Side-chain changes in a nanobody designed against a bacterial pyrophosphokinase

The site posed a problem of mixed chemistry: a largely helical surface on which aliphatic and aromatic groups lay among glutamines and charged residues. A binder had to cover nonpolar surface without stripping polar groups of water and leaving them unpaired. The target was 2-amino-4-hydroxy-6-hydroxymethyldihydropteridine pyrophosphokinase from Idiomarinaceae, possibly a single domain of it.

Target sequence: MRYLCSLGSNLQAAFNIERAQQALAQLPGQLYTSAVIKTKPVAIDTDNDFLNALFIIDTPLNATQLKQYFNAIEIAQGRDRDDPRCSEKDRPIDIDILSDDIHDNRQVPDYLQALYQDFYAAIKTQLGASCA

Starting nanobody: QVQLVESGGGLVQAGGSLRLSCAASGSIFFVLESGWYRQAPGKERELVAAINFADRINYADSVKGRFTISRDNAKNTVYLQMNSLKPEDTAVYYCNFLGLSRSSGDYEVGEYWGKGTPVTVSS

Residues were numbered sequentially along each chain, not by an antibody scheme. All structures and outcomes were computed rather than measured, and real binding may differ. At each step a script made a change to the working design, the best so far, and only changes described as kept were carried forward.

1. L32F changed a CDR1 leucine that lay against the target's Tyr69, Ala72 and Ile73. The variant ranked better, and the change was kept. Phe32 met the same residues, probably covering this nonpolar helix face more fully. Elsewhere, binder Phe53 reached target Ile73, binder Asn58 hydrogen-bonded to the backbone of target Arg79, and binder Glu33 left target Ala76.

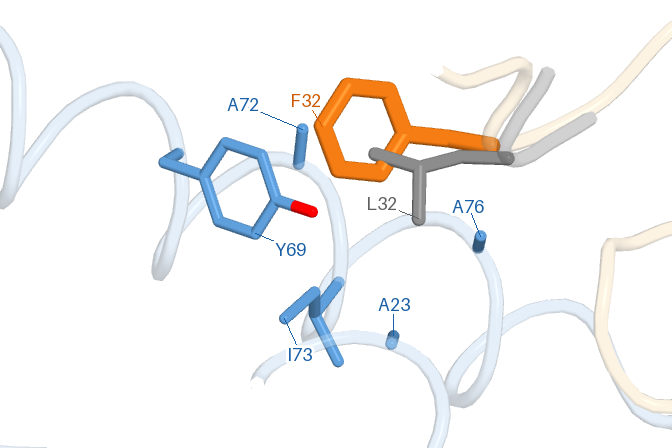
L32F beside target Tyr69, Ala72 and Ile73, with the old side chain gray, the new one orange and target residues blue. In every panel, a dashed line is a polar contact in that particular model; a bond that most other predictions lack is treated as absent in the text.

2. F32D put aspartate in place of the ring resting on target Tyr69, Ala72 and Ile73. It came out far behind in the prediction, and the binder could not be placed reliably. Burying an unpaired charge against nonpolar side chains was the likely cost.

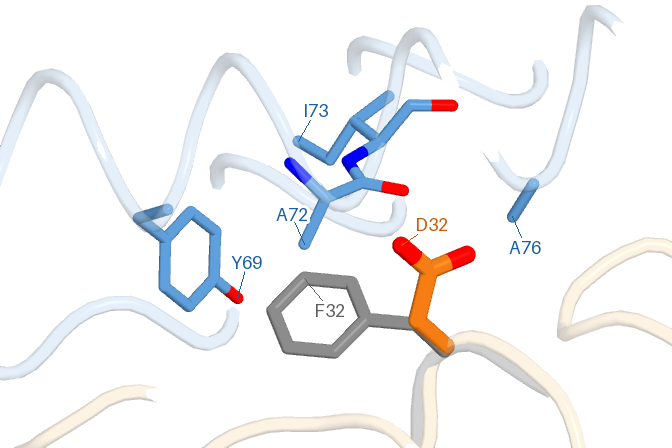
F32D laid onto the earlier design's pose, with target Tyr69, Ala72, Ile73 and Ala76.

3. L100F altered a CDR3 leucine that, in the working design, touched target Pro28 and Tyr69. The change was predicted to improve binding and was kept. Phe100 retained those partners and added target Leu61, suggesting that the ring spanned this hydrophobic patch better. Binder Arg56 lost contact with target Phe15, and binder Asn58 lost its hydrogen bond.

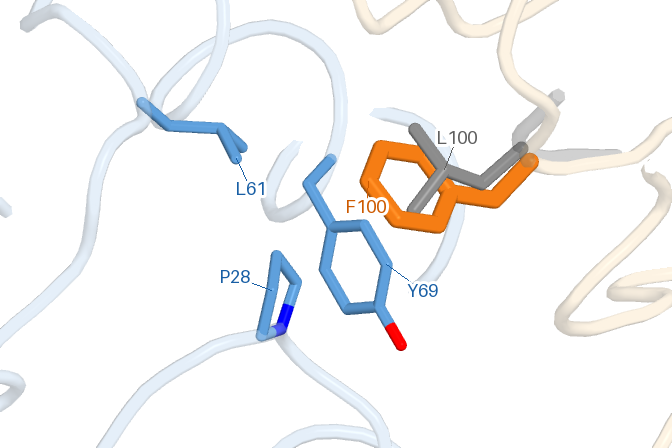
L100F with target Pro28, Leu61 and Tyr69.

4. F53Y added a hydroxyl to the CDR2 ring lying among target Arg19, Ala23, Ile73, Ala76 and Gln77. The ranking was about the same. Tyr53 hydrogen-bonded to Gln77 but no longer touched Ile73, so a polar gain may have offset a nonpolar loss.

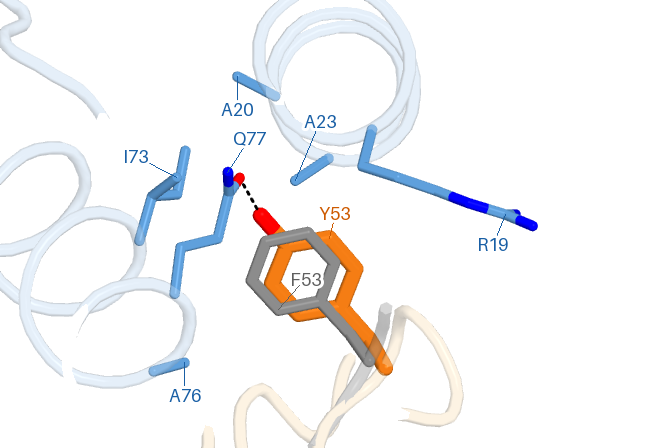
F53Y among target Arg19, Ala23, Ile73, Ala76 and Gln77.

5. G99L replaced a CDR3 glycine that had no consistent contact with the target. The variant outperformed the working design in silico and was kept. Leu99 had no regular partner either, although binder Asn58 now leaned on target Arg79. The contacts did not explain the gain; leucine may have restrained the loop.

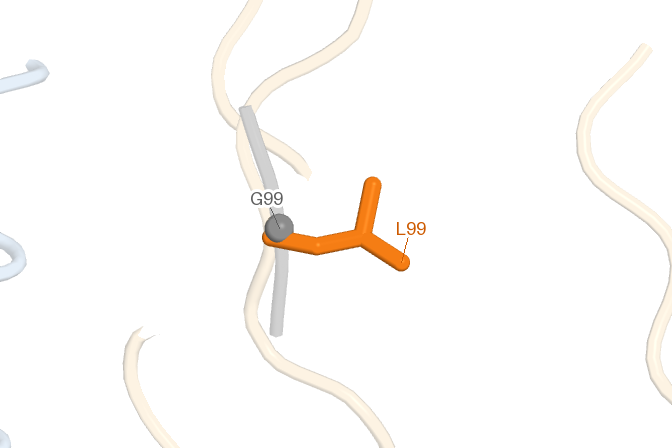
G99L, with no target residue near enough to be drawn.

6. V109I lengthened a CDR3 side chain that sat against target Gln68 and Tyr69. It scored below the working design. Ile109 had the same partners, while binder Asn58 parted from target Arg79. The cause was unclear, though there may have been little room for extra bulk.

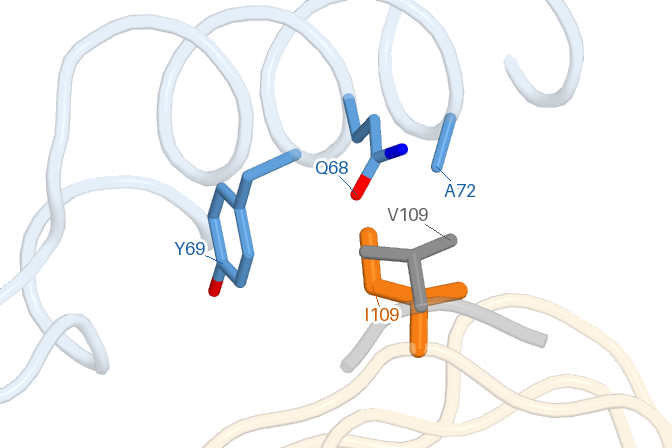
V109I next to target Gln68, Tyr69 and Ala72.

7. F32T exchanged the ring covering target Tyr69, Ala72 and Ile73 for threonine. This variant ranked far worse. Thr32 only grazed Ala72, and binder Ala54, Asn58 and Leu98 lost contacts. Binder Phe29 and Phe30 gained contact with target Tyr69, and Phe29 with target Pro28, but these apparently could not replace a large nonpolar group at position 32.

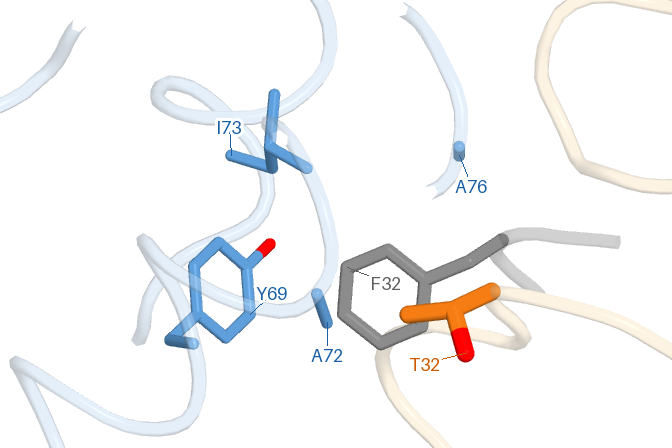
F32T facing target Tyr69, Ala72, Ile73 and Ala76.

8. A54E introduced glutamate in CDR2, where alanine touched target Phe15 and Arg19. It came out about level with the working design. Glu54 held those contacts and hydrogen-bonded to target Gln77, but formed no salt bridge with Arg19. The new bond may only have repaid the cost of partly dehydrating the carboxylate.

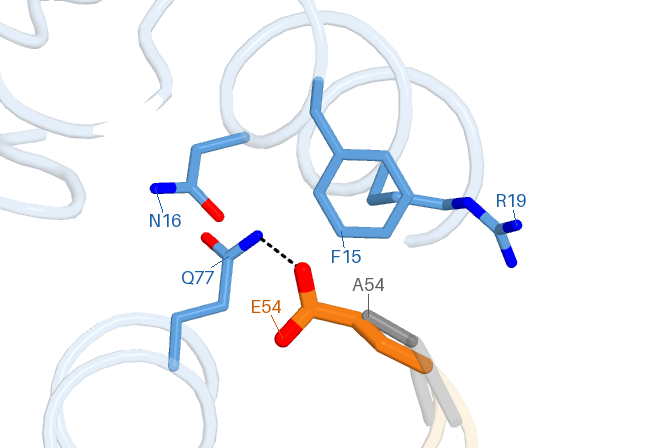
A54E near target Phe15, Arg19 and Gln77.

9. Y107W changed the CDR3 tyrosine that lay on target Pro28, Pro60 and Leu61 and made a backbone hydrogen bond to target Gln65. Predicted binding was essentially unchanged. Trp107 preserved all of these but the Pro60 contact, and binder Asn58 left target Arg79. Either ring seemed adequate, and the backbone bond did not require tyrosine.

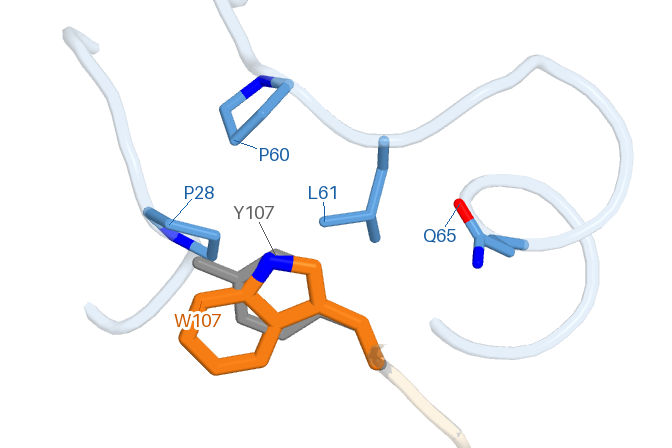
Y107W with target Pro28, Pro60, Leu61 and Gln65.

10. F100N substituted asparagine for the ring touching target Pro28, Leu61 and Tyr69. The variant underperformed in silico. Asn100 reached only Tyr69, as might be expected of a short polar group on a patch that had favored phenylalanine over leucine. Binder Phe29 picked up target Pro28, while binder Val109 and Asn58 lost target Tyr69 and Arg79, respectively.

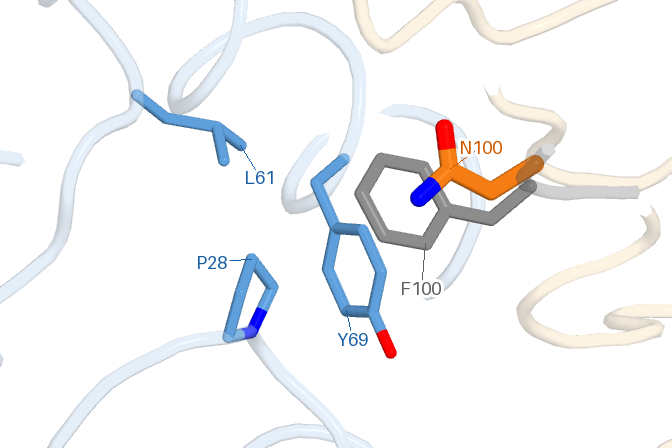
F100N beside target Pro28, Leu61 and Tyr69.

11. E33P placed proline in CDR1, where glutamate lay against target Arg79 and formed a salt bridge with it. The result scored far below the working design, and the model gave no dependable arrangement of the complex. Loss of the charge pair, proline's constraint on the backbone, or both could have been responsible.

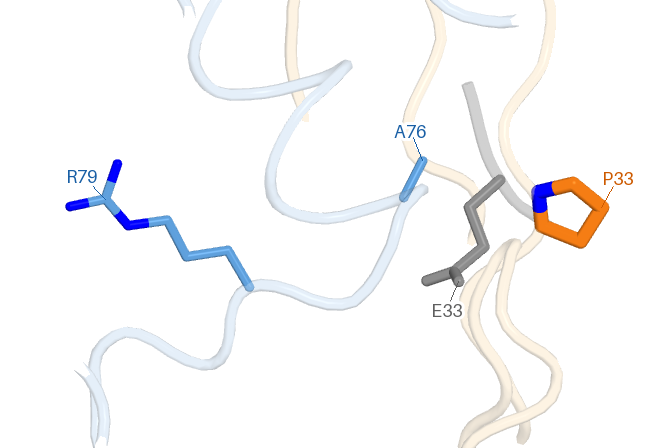
E33P with target Ala76 and Arg79.

12. F30Y added a hydroxyl to the CDR1 ring that rested on target Ala23 and Gln26. The two designs ranked about equally. Tyr30 made the same contacts, which suggested that the ring did the packing and the hydroxyl was simply tolerated.

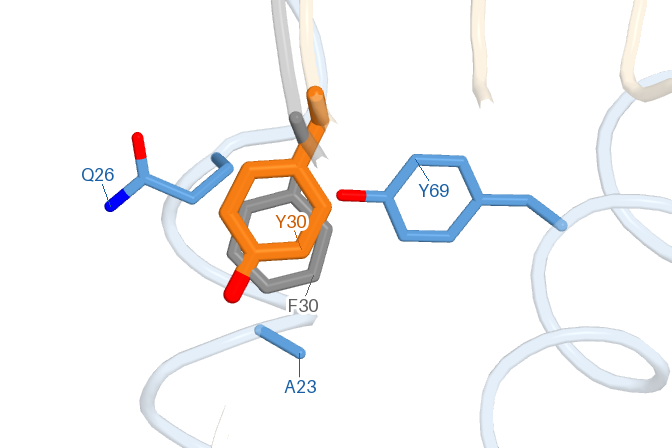
F30Y near target Ala23, Gln26 and Tyr69.

13. F30G put glycine in place of the same phenylalanine, next to target Ala23 and Gln26. This change was predicted to impair binding. Gly30 made no lasting contact, and binder Asn58 separated from target Arg79. Lost packing was the likely cause, perhaps along with a more flexible loop.

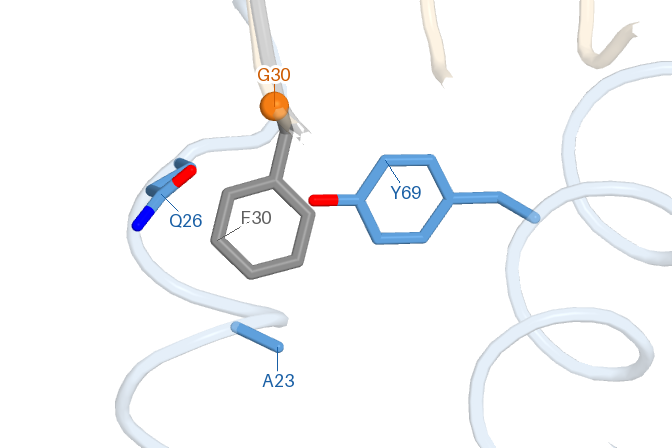
F30G near target Ala23, Gln26 and Tyr69.

14. F53H brought histidine to the CDR2 position that touched target Arg19, Ala23, Ile73, Ala76 and Gln77. It performed much like the working design in silico. His53 touched only Ile73 and Gln77 but hydrogen-bonded to the latter. As with tyrosine, that bond may have made up for reduced packing.

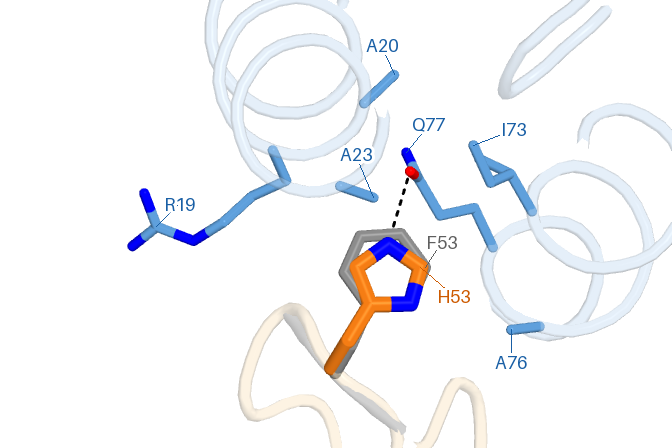
F53H among target Arg19, Ala23, Ile73, Ala76 and Gln77.

15. N58S shortened the CDR2 side chain that leaned on target Arg79. The ranking hardly moved. Ser58 had no persistent partner, implying that this contact contributed little and that its loss was unlikely to explain earlier setbacks.

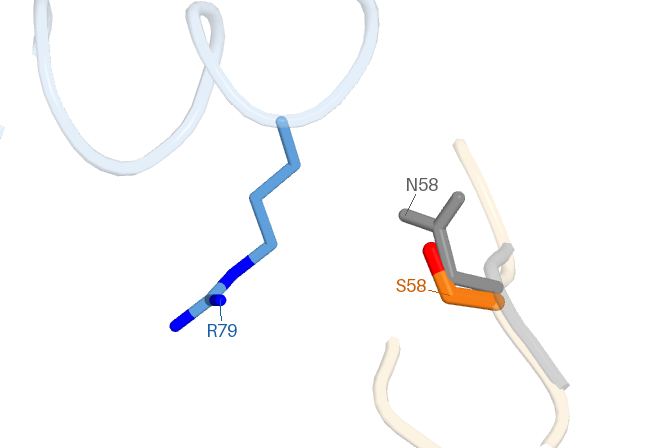
N58S beside target Arg79.

16. F32D was applied to the current working design, in which Phe32 still touched target Tyr69, Ala72 and Ile73. It again ranked far worse, with no reliable placement of the binder. The CDR3 changes kept since step 2 apparently could not compensate for a charge on this nonpolar face.

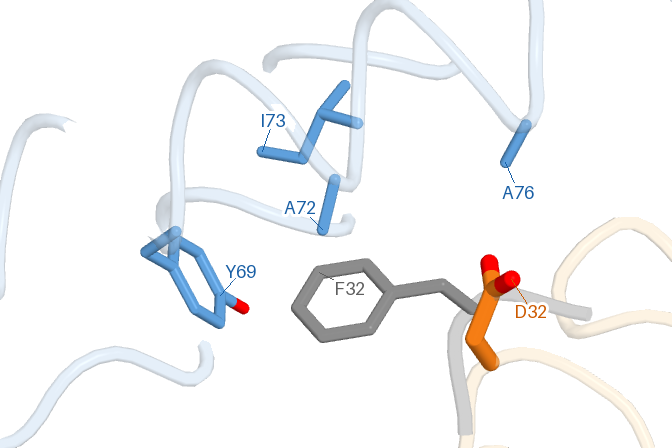
F32D with target Tyr69, Ala72, Ile73 and Ala76.

17. V109R swapped the CDR3 valine on target Gln68 and Tyr69 for arginine. The prediction put it far behind, and the binder shifted on the target. Arg109 touched target Gln68 and Ala72 and hydrogen-bonded to target Asn71, but left Tyr69, while binder Asn52, Ala54 and Asn58 lost contacts. The long, charged side chain probably did not fit where valine had, disturbing CDR2 as well.

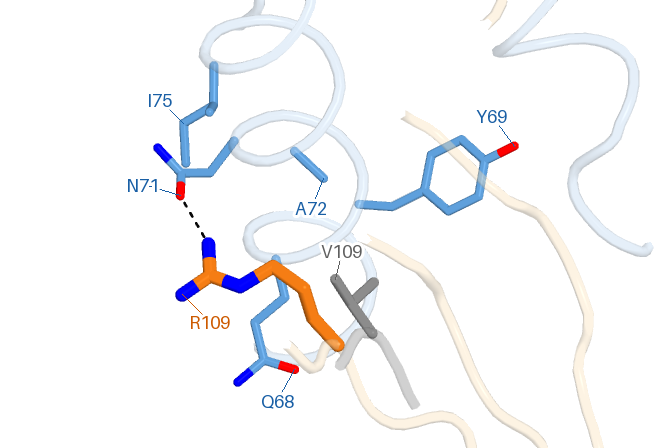
V109R with target Gln68, Tyr69, Asn71 and Ala72.

The best design overall was L32F/G99L/L100F, reached at step 5. It ranked far better than the starting nanobody, and its interface was predicted with confidence.

Final nanobody: QVQLVESGGGLVQAGGSLRLSCAASGSIFFVFESGWYRQAPGKERELVAAINFADRINYADSVKGRFTISRDNAKNTVYLQMNSLKPEDTAVYYCNFLLFSRSSGDYEVGEYWGKGTPVTVSS

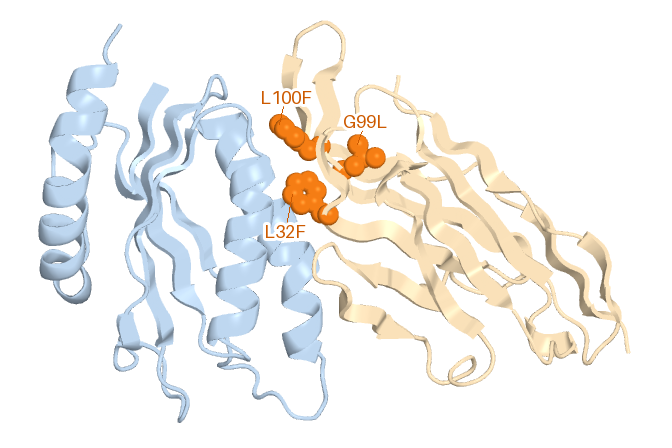
The final complex, with the target pale blue, the binder pale orange and the side chains of L32F/G99L/L100F as orange spheres.

The predictions favored large nonpolar side chains around target Tyr69. Phenylalanine was the best residue tried both at binder position 32, which also faced target Ala72 and Ile73, and at position 100, which also faced target Pro28 and Leu61. Elsewhere on the binder they favored a compact valine at 109, glutamate over proline at 33 opposite target Arg79, and leucine over glycine at 99. Rings at binder positions 30, 53 and 107 covered further surface and could be exchanged for the other rings tried, while 54 and 58 tolerated their changes. Binder Asn52 (hydrogen-bonded to the backbone of target Ala76), Arg56 (paired with target Asp80) and Leu98 (against target Ala72) went untested.

The predictions disfavored small polar residues at binder positions 32 and 100, a negative charge at 32, glycine at 30, proline at 33 and added bulk at 109. No change that gave the new side chain its own hydrogen bond to the target came out ahead.